Fitting a nanobody to a cupin domain

A binder at this site had to cover hydrophobic side chains while accommodating nearby carboxylates and backbone groups, which are costly to bury without polar partners. The target was a cupin type-2 domain-containing protein from leotiomyceta.

Target sequence: MSSGPPPPPNRYITTNSLLGKSTFSSLPPSLVEEADLGGAVQRLVYSSLSSPSLTKSADLEGYKSLLPKPTEYNLVRPDGGPNVWYLDVPPSSSSPMHRTVSIDFVVVVQGQIELELDEGEKRVVKAGDVVVQRSTMHAWHNRSESEWARIVTVIMQCQEVELENGRKLGLEFVG

Starting nanobody: DVQLVESGGGLVQPGGSLRLSCAASESIASILFIAWYRQGPGEQRELVAVILAGGEKWYADSVKGRFTISRDNAKNMVYLLMSNLRPEDTAVYYCNRGWGSPWGQGTQVTVSS

Predicted starting complex, target first:
């Protein structure tokens, strides 16, 4: 059993040549810059506008401009475009209970992780399972005492959910 | 591993101010989540303020408008500026980077008339 994080993933980026032939881009490198999240490892795999131009690699140049400044990453893009995050979650660890103003598409790649909602409902999400997270209060728990989990998320800003009493559900933490 | 050490606590009168410091043993430039918590006598530890890597901040309702969290990556410091302190703010204050990372010893804030 490994006591360390999973090996870093490779990222492969395809592109179109001037002649319209498909090829692999040599930049950025296949290894993704890591950021610390309380001992978890977070990676911004790609970031794009919601309707990006791919002509002259405008999207790719935009993404490259975010590197290598991890403390300047917004978890959620303010313009509604996707951020693609990889998260490696150590054994016996938990996120805070929190909400982001986003719609998130979450796939467990390796291991498993428990998703808890703020009224106490829980689901164990296994490798291959998908969560569509619609700006809900949630916490992630890796309940394994020995195994790391890996999840990938596509996170896109949403409009704040507005309740019938007019209250809007914004960035929130439970402490 | 990154260790966070709290300082700056003390005894103040109601309405007073303090600035707490959280010194990191290594660079905080790549740390995406840092938060202040507090624990009063016989109480559970509660989240007070959060600063995210992109600069976004969050405050518990009980301190909103009175406390300000900030980070200085060049100095590897996170701060909590506490203004208009009340007796109910009396607690040991901790900074932490979440996900089960180790807790420091904290710094005591006592607000008494």
């Amino acid at each position: 059993m490994s006591s360390g994080p999973p090996p870093p993933p490779n990222r492969y980026i395809t592109t179109n040549s001037l002649l319209g032939k498909s090829t692999f881009s040599s930049l950025p490198p296949s290894l993704v810059e890591e950021a610390d999240l309380g001992g978890a490892v977070q990676r911004l795999v790609y970031s794009s506008l919601s309707s990006p131009s791919l002509t002259k690699s405008a999207d790719l140049e935009g993404y490259k401009s975010l590197l290598p400044k991890p403390t300047e990453y917004n978890l959620v893009r303010p313009d509604g475009g996707p951020n693609v995050w990889y998260l490696d979650v150590p054994p016996s660890s938990s996120s805070p209970m929190h909400r982001t103003v986003s719609i998130d598409f979450v796939v467990v790649v390796q291991g498993q992780i428990e998703l808890e909602l703020d009224e106490g409902e829980k689901r164990v999400v296994k490798a291959g399972d998908v969560v569509v997270q619609r700006s809900t209060m949630h916490a992630w728990h890796n309940r394994s005492e020995s195994e790391w989990a890996r999840i990938v998320t596509v996170i896109m800003q949403c409009q704040e959910v507005e309740l019938e009493n007019g209250r809007k559900l914004g960035l929130e933490f439970v402490g | 591993d990154v260790q966070l050490v709290e300082s700056g606590g003390g005894l103040v009168q109601p309405g007073g101010s303090l600035r707490l410091s959280c010194a990191a043993s290594e660079s905080i430039a790549s740390i995406l989540f840092i938060a202040w918590y507090r624990q009063g006598p016989g109480e559970q530890r509660e989240l007070v303020a959060v600063i995210l890597a992109g600069g976004e901040k969050w405050y518990a309702d009980s301190v909103k408008g009175r406390f300000t969290i900030s980070r200085d990556n060049a100095k590897n410091m996170v701060y909590l500026l506490m203004s208009n302190l009340r007796p109910e703010d009396t607690a040991v204050y901790y900074c932490n980077r979440g996900w089960g990372s180790p807790w420091g010893q904290g710094t005591q804030v006592t607000v008494s008339s």

All structures and outcomes here were computed predictions, unverified by experiment. Numbering runs sequentially along each chain, without an antibody scheme.

Initially, the nanobody's CDR1 and CDR3 loops met the target around Asp36, CDR2 reached target Thr71 and Leu171, and several side chains surrounded target Phe173. Each design was compared with the best so far, called the reference.

Per the model, L32V/G98K probably impaired recognition of the target. In CDR1, Leu32 had touched target Ala35 and Gln42 and made a backbone hydrogen bond to Asp36; valine met Leu37 instead. Lys98 reached target Pro96, but its CDR3 neighbours lost contacts with target Gly38. Either mutation could have been responsible.

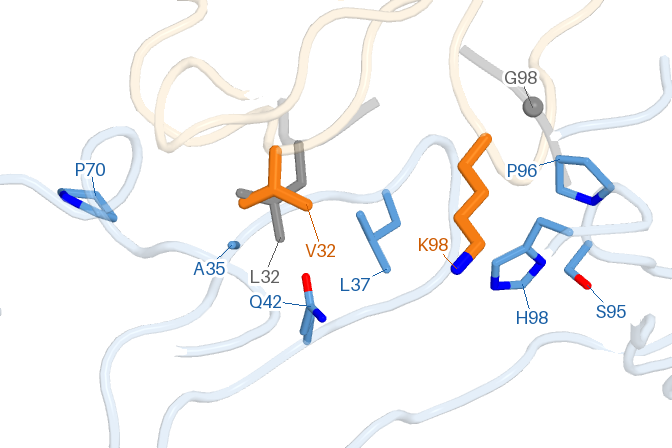
L32V/G98K near target Ala35, Leu37 and Pro96, with old side chains gray, new ones orange and target residues blue. Only one of the repeated predictions is pictured each time, with dashes for its possible hydrogen bonds; the discussion ignores those that don't recur across predictions.

For V50W/W99S, the predicted verdict was a large loss. Binder Val50 had rested against target Phe173, while Trp99 covered target Leu37, Leu87, Val89 and Ser93 through Ser95. The variant could not be placed reliably, so crowding and lost packing remained guesses.

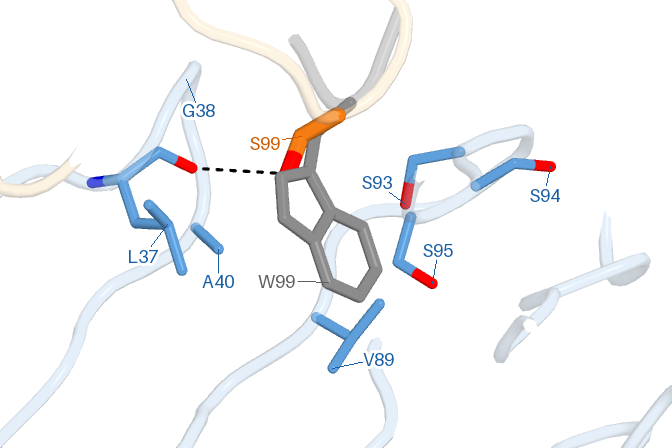
W99S beside target Leu37, Val89 and Ser94.

As a result of G98Q/W99L, predicted affinity fell sharply. CDR3 gave up a flexible glycine and the broad ring beside target Leu37, and no dependable arrangement emerged. Keeping position 99 hydrophobic was not enough in this combination.

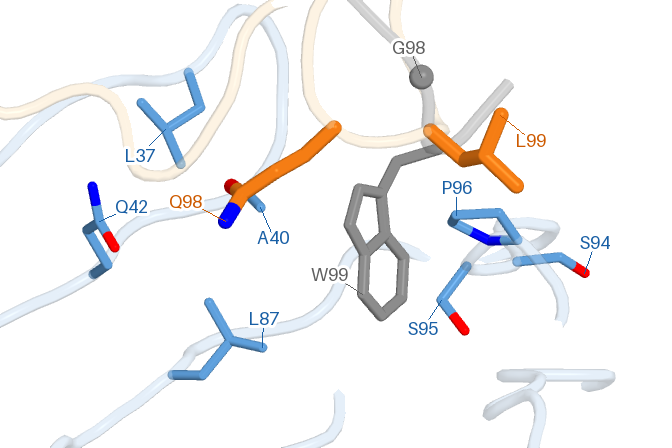
G98Q/W99L near target Leu37, Leu87 and Pro96.

The F33V/A53K variant, built from the reference, was modelled as a much weaker binder. Binder Phe33 had contacted target Pro96 and Phe173, and Ala53 lay against target Thr71. Without a trustworthy structure, removal of the ring could not be distinguished from addition of a long, charged chain.

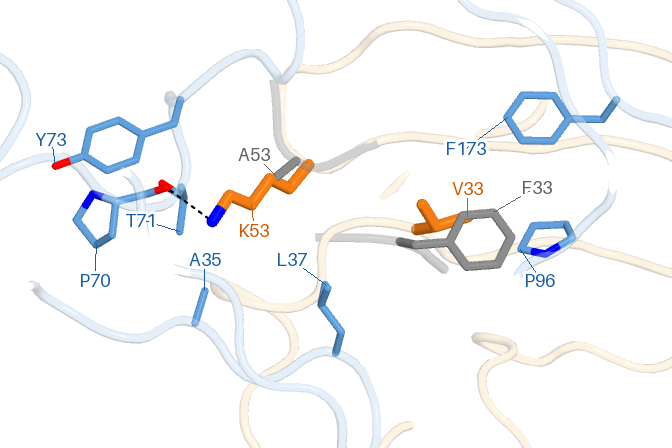
F33V/A53K with target Thr71, Pro96 and Phe173.

Were the binder to take on I28L/F33Y/R97I, the expected result would be about the same binding. Leu28 still only grazed target Thr71, and Tyr33 preserved the ring's contacts. Ile97 lost arginine's salt bridge to target Asp36, suggesting that it was dispensable or compensated here. The reference stayed.

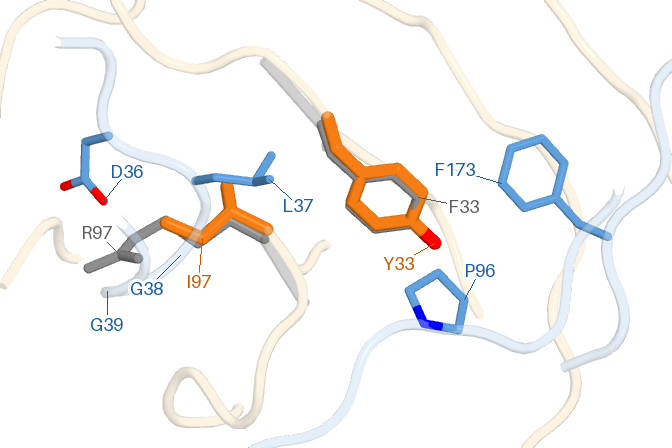
F33Y and R97I near target Asp36, Pro96 and Phe173.

Variant W58F showed a gain in predicted affinity and became the reference. The smaller CDR2 ring still lay along target Leu171, Glu172 and Phe173, although it lost a hydrogen bond to Glu172. Binder Leu52 now reached target Phe173, so closer packing may have outweighed that loss.

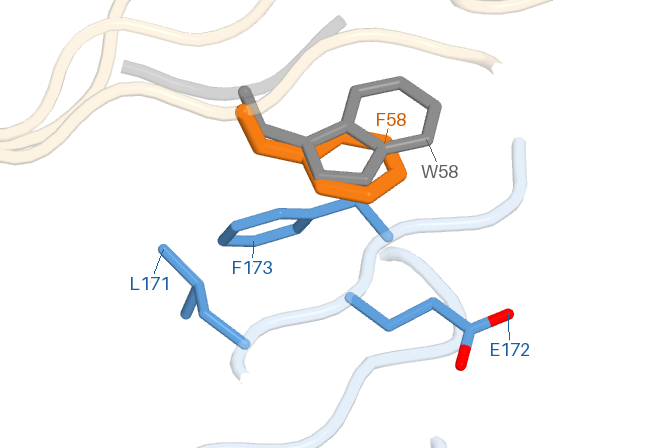
W58F against target Leu171, Glu172 and Phe173.

According to the model, A53H/F58W/W99V probably impaired recognition severely. It enlarged the side chain beside target Thr71, undid the preceding mutation and removed the CDR3 ring. No reliable complex was available to apportion the damage.

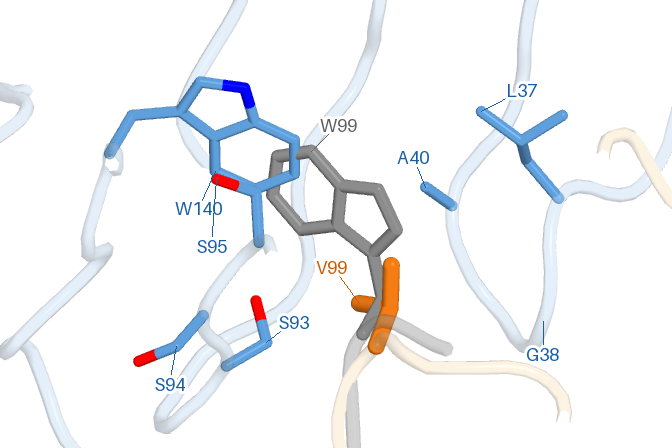
W99V near target Leu37, Gly38 and Ser94.

F33T was assessed next, and the computed verdict was a loss. Binder Phe33 had spanned target Leu37, Pro96 and Phe173; threonine scarcely reached Leu37. Backbone bonds from binder Leu32 and Arg97 also disappeared, suggesting that a long side chain at 33 helped seat both loops.

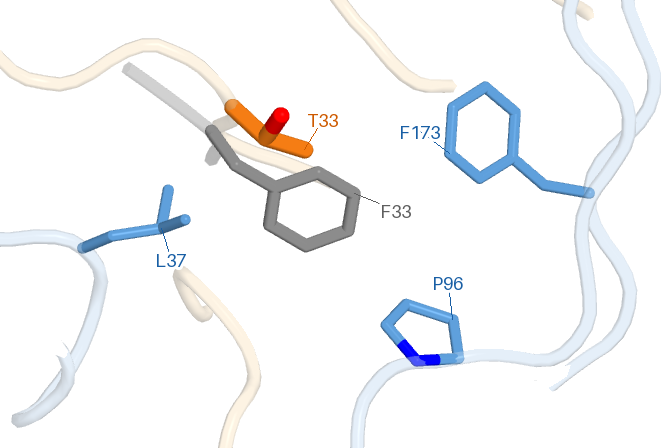
F33T with target Leu37, Pro96 and Phe173.

With A53S/W99G, modelled affinity dropped steeply. The nanobody sat differently: Ser53 had no consistent partner, and Gly99 merely brushed target Gly175. The old contacts at these positions may have helped hold its orientation.

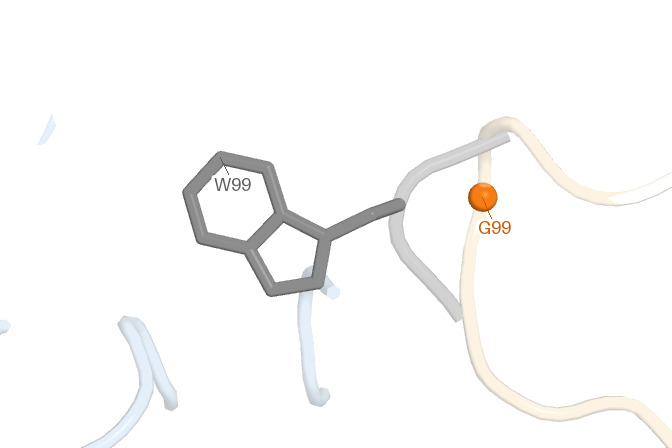
W99G with the old binder laid onto the new pose and no target residue close enough to draw.

Built from the reference, S30R/F33R/W99N was the stronger predicted binder and replaced it. Arg30 kept serine's backbone bond to target Asp36 and added a salt bridge to Glu33, a hydrogen bond to the Glu34 backbone and packing against Ala35 and Pro70. Binder Arg33 retained phenylalanine's partners, plausibly through its hydrocarbon stem. Asn99 covered less than tryptophan but bonded to the backbone of target Ser94. The richer CDR1 contacts may have made tryptophan unnecessary, though no mutation was tested alone.

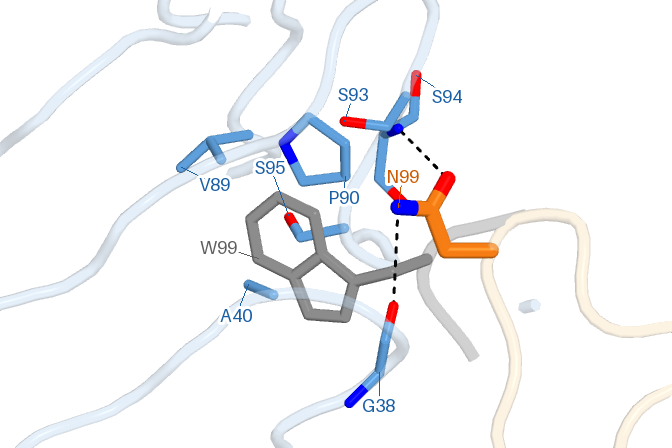
W99N beside target Gly38, Val89 and Ser94.

Were this reference to acquire R30K/R33I, a loss of binding would be expected. Lys30 kept the salt bridge to target Glu33 but not the bond to Glu34. Ile33 missed target Pro96, and Asn99 lost packing against target Ser94. Arginine's reach or hydrogen bonding may have mattered at either mutated position.

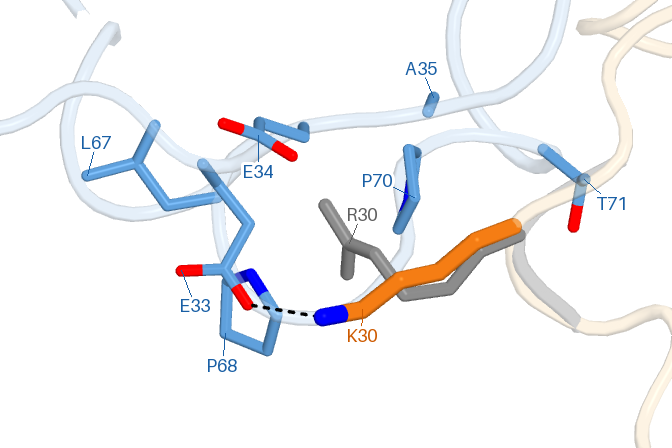
R30K near target Glu33, Glu34 and Pro70.

Variant G54K showed a large loss in computed affinity. In CDR2, Gly54 had made backbone hydrogen bonds with target Thr71 and Tyr73. The variant had no credible placement; that close approach probably depended on glycine's small size or conformational freedom.

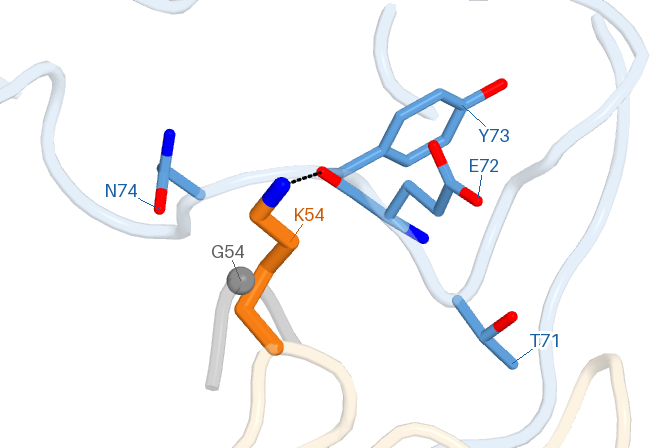
G54K beside target Thr71 and Tyr73.

Per the model, I31E probably weakened recognition greatly. Binder Ile31 had hardly engaged the target, whereas glutamate pressed a negative charge against target Asp36. Despite a new hydrogen bond to target Gly38, binder Leu32 and Arg33 lost contacts, consistent with repulsion disturbing CDR1.

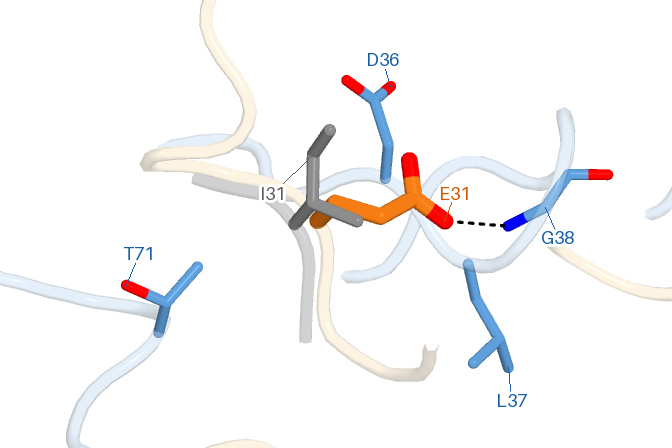
I31E near target Asp36 and Gly38.

For F58W/N99G, the predicted verdict was a gain, and both mutations were carried forward. Trp58 kept the same partners as phenylalanine, while Gly99 exchanged asparagine's contacts for a backbone bond to target Gly38. Since phenylalanine had earlier been preferred at 58, glycine was a plausible contributor, but its effect was not isolated.

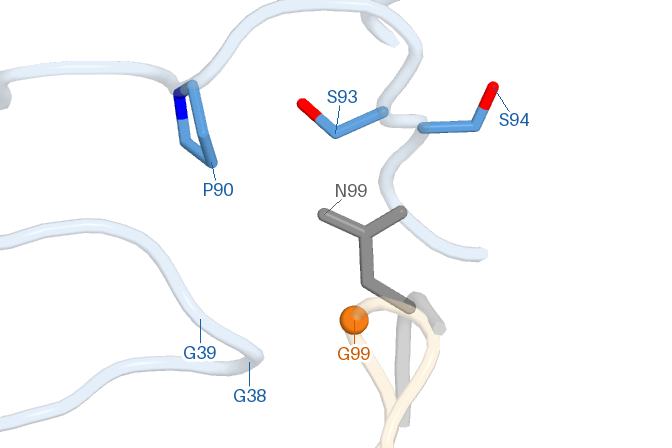
N99G beside target Gly38 and Ser94.

After V50I/R97K/G99H, predicted affinity held about level, and the reference stayed. Ile50 still touched target Phe173, and Lys97 preserved the salt bridge to target Asp36. His99 kept the backbone bond and reached target Pro90, Pro91 and Ser93. The contacts did not explain why these additions brought no net benefit.

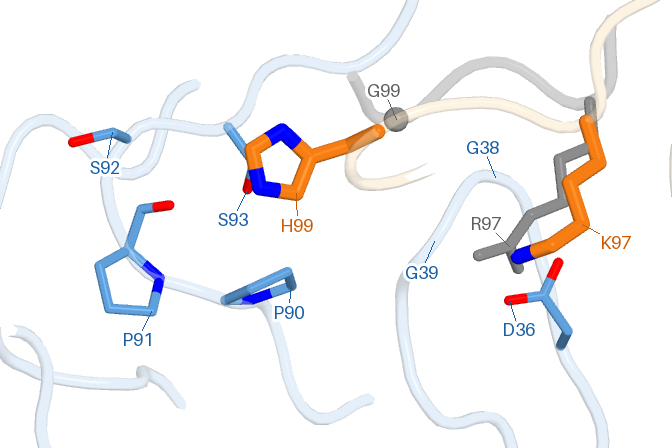
R97K and G99H near target Asp36, Gly38 and Pro90.

The I28V/G55L/G99A variant, made from the reference, was predicted to bind far more weakly. Val28 remained peripheral, and Leu55 gained a backbone bond to target Asn74, but Ala99 lost the bond to target Gly38. Binder Arg30, Leu32 and Leu52 also shed contacts. Histidine had been accommodated at 99, so bulk there seemed an insufficient explanation; CDR2 may also have shifted.

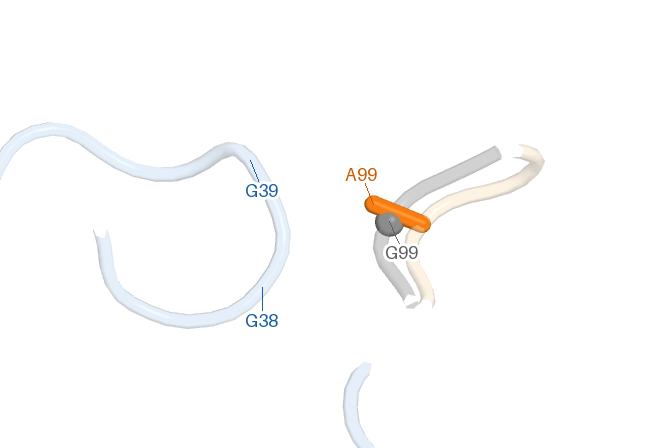
G99A beside target Gly38 and Gly39.

The best design overall came from the F58W/N99G step and was predicted to be far better than the start. With Trp58 restored, its net mutations were S30R/F33R/W99G.

Final sequence: DVQLVESGGGLVQPGGSLRLSCAASESIARILRIAWYRQGPGEQRELVAVILAGGEKWYADSVKGRFTISRDNAKNMVYLLMSNLRPEDTAVYYCNRGGGSPWGQGTQVTVSS

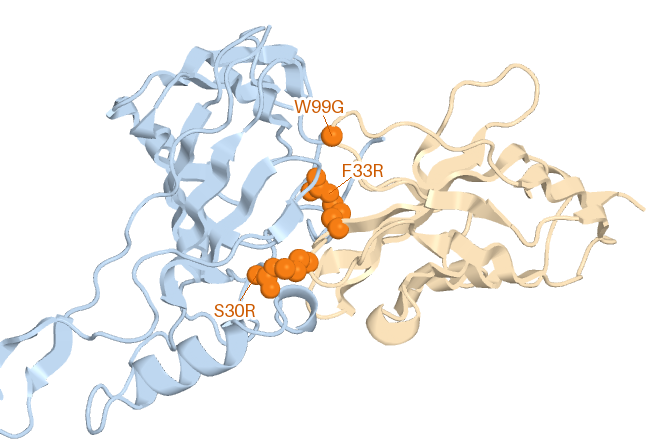
The final complex, with the target pale blue, the binder pale orange and side chains that differ from the start as orange spheres.

The predictions favored a binder combining backbone pairing with side-chain packing. Binder positions 30 and 32 paired with target Asp36, Gly54 with target Thr71 and Tyr73, and Gly99 with target Gly38. Around these bonds, the preferred designs had arginine at 30 facing the acidic stretch, leucine at 32, and an aromatic or arginine at 33 reaching target Pro96. Binder Leu47, Val50, Leu52 and an aromatic at 58 covered the patch around target Phe173. Arginine or lysine at 97 complemented target Asp36, though that charge did not appear essential.

Position 99 depended on context: tryptophan was replaced successfully only in designs carrying Arg30 and Arg33. The clearest things to avoid were a short polar side chain at 33, a negative charge at 31 and a bulky replacement for Gly54.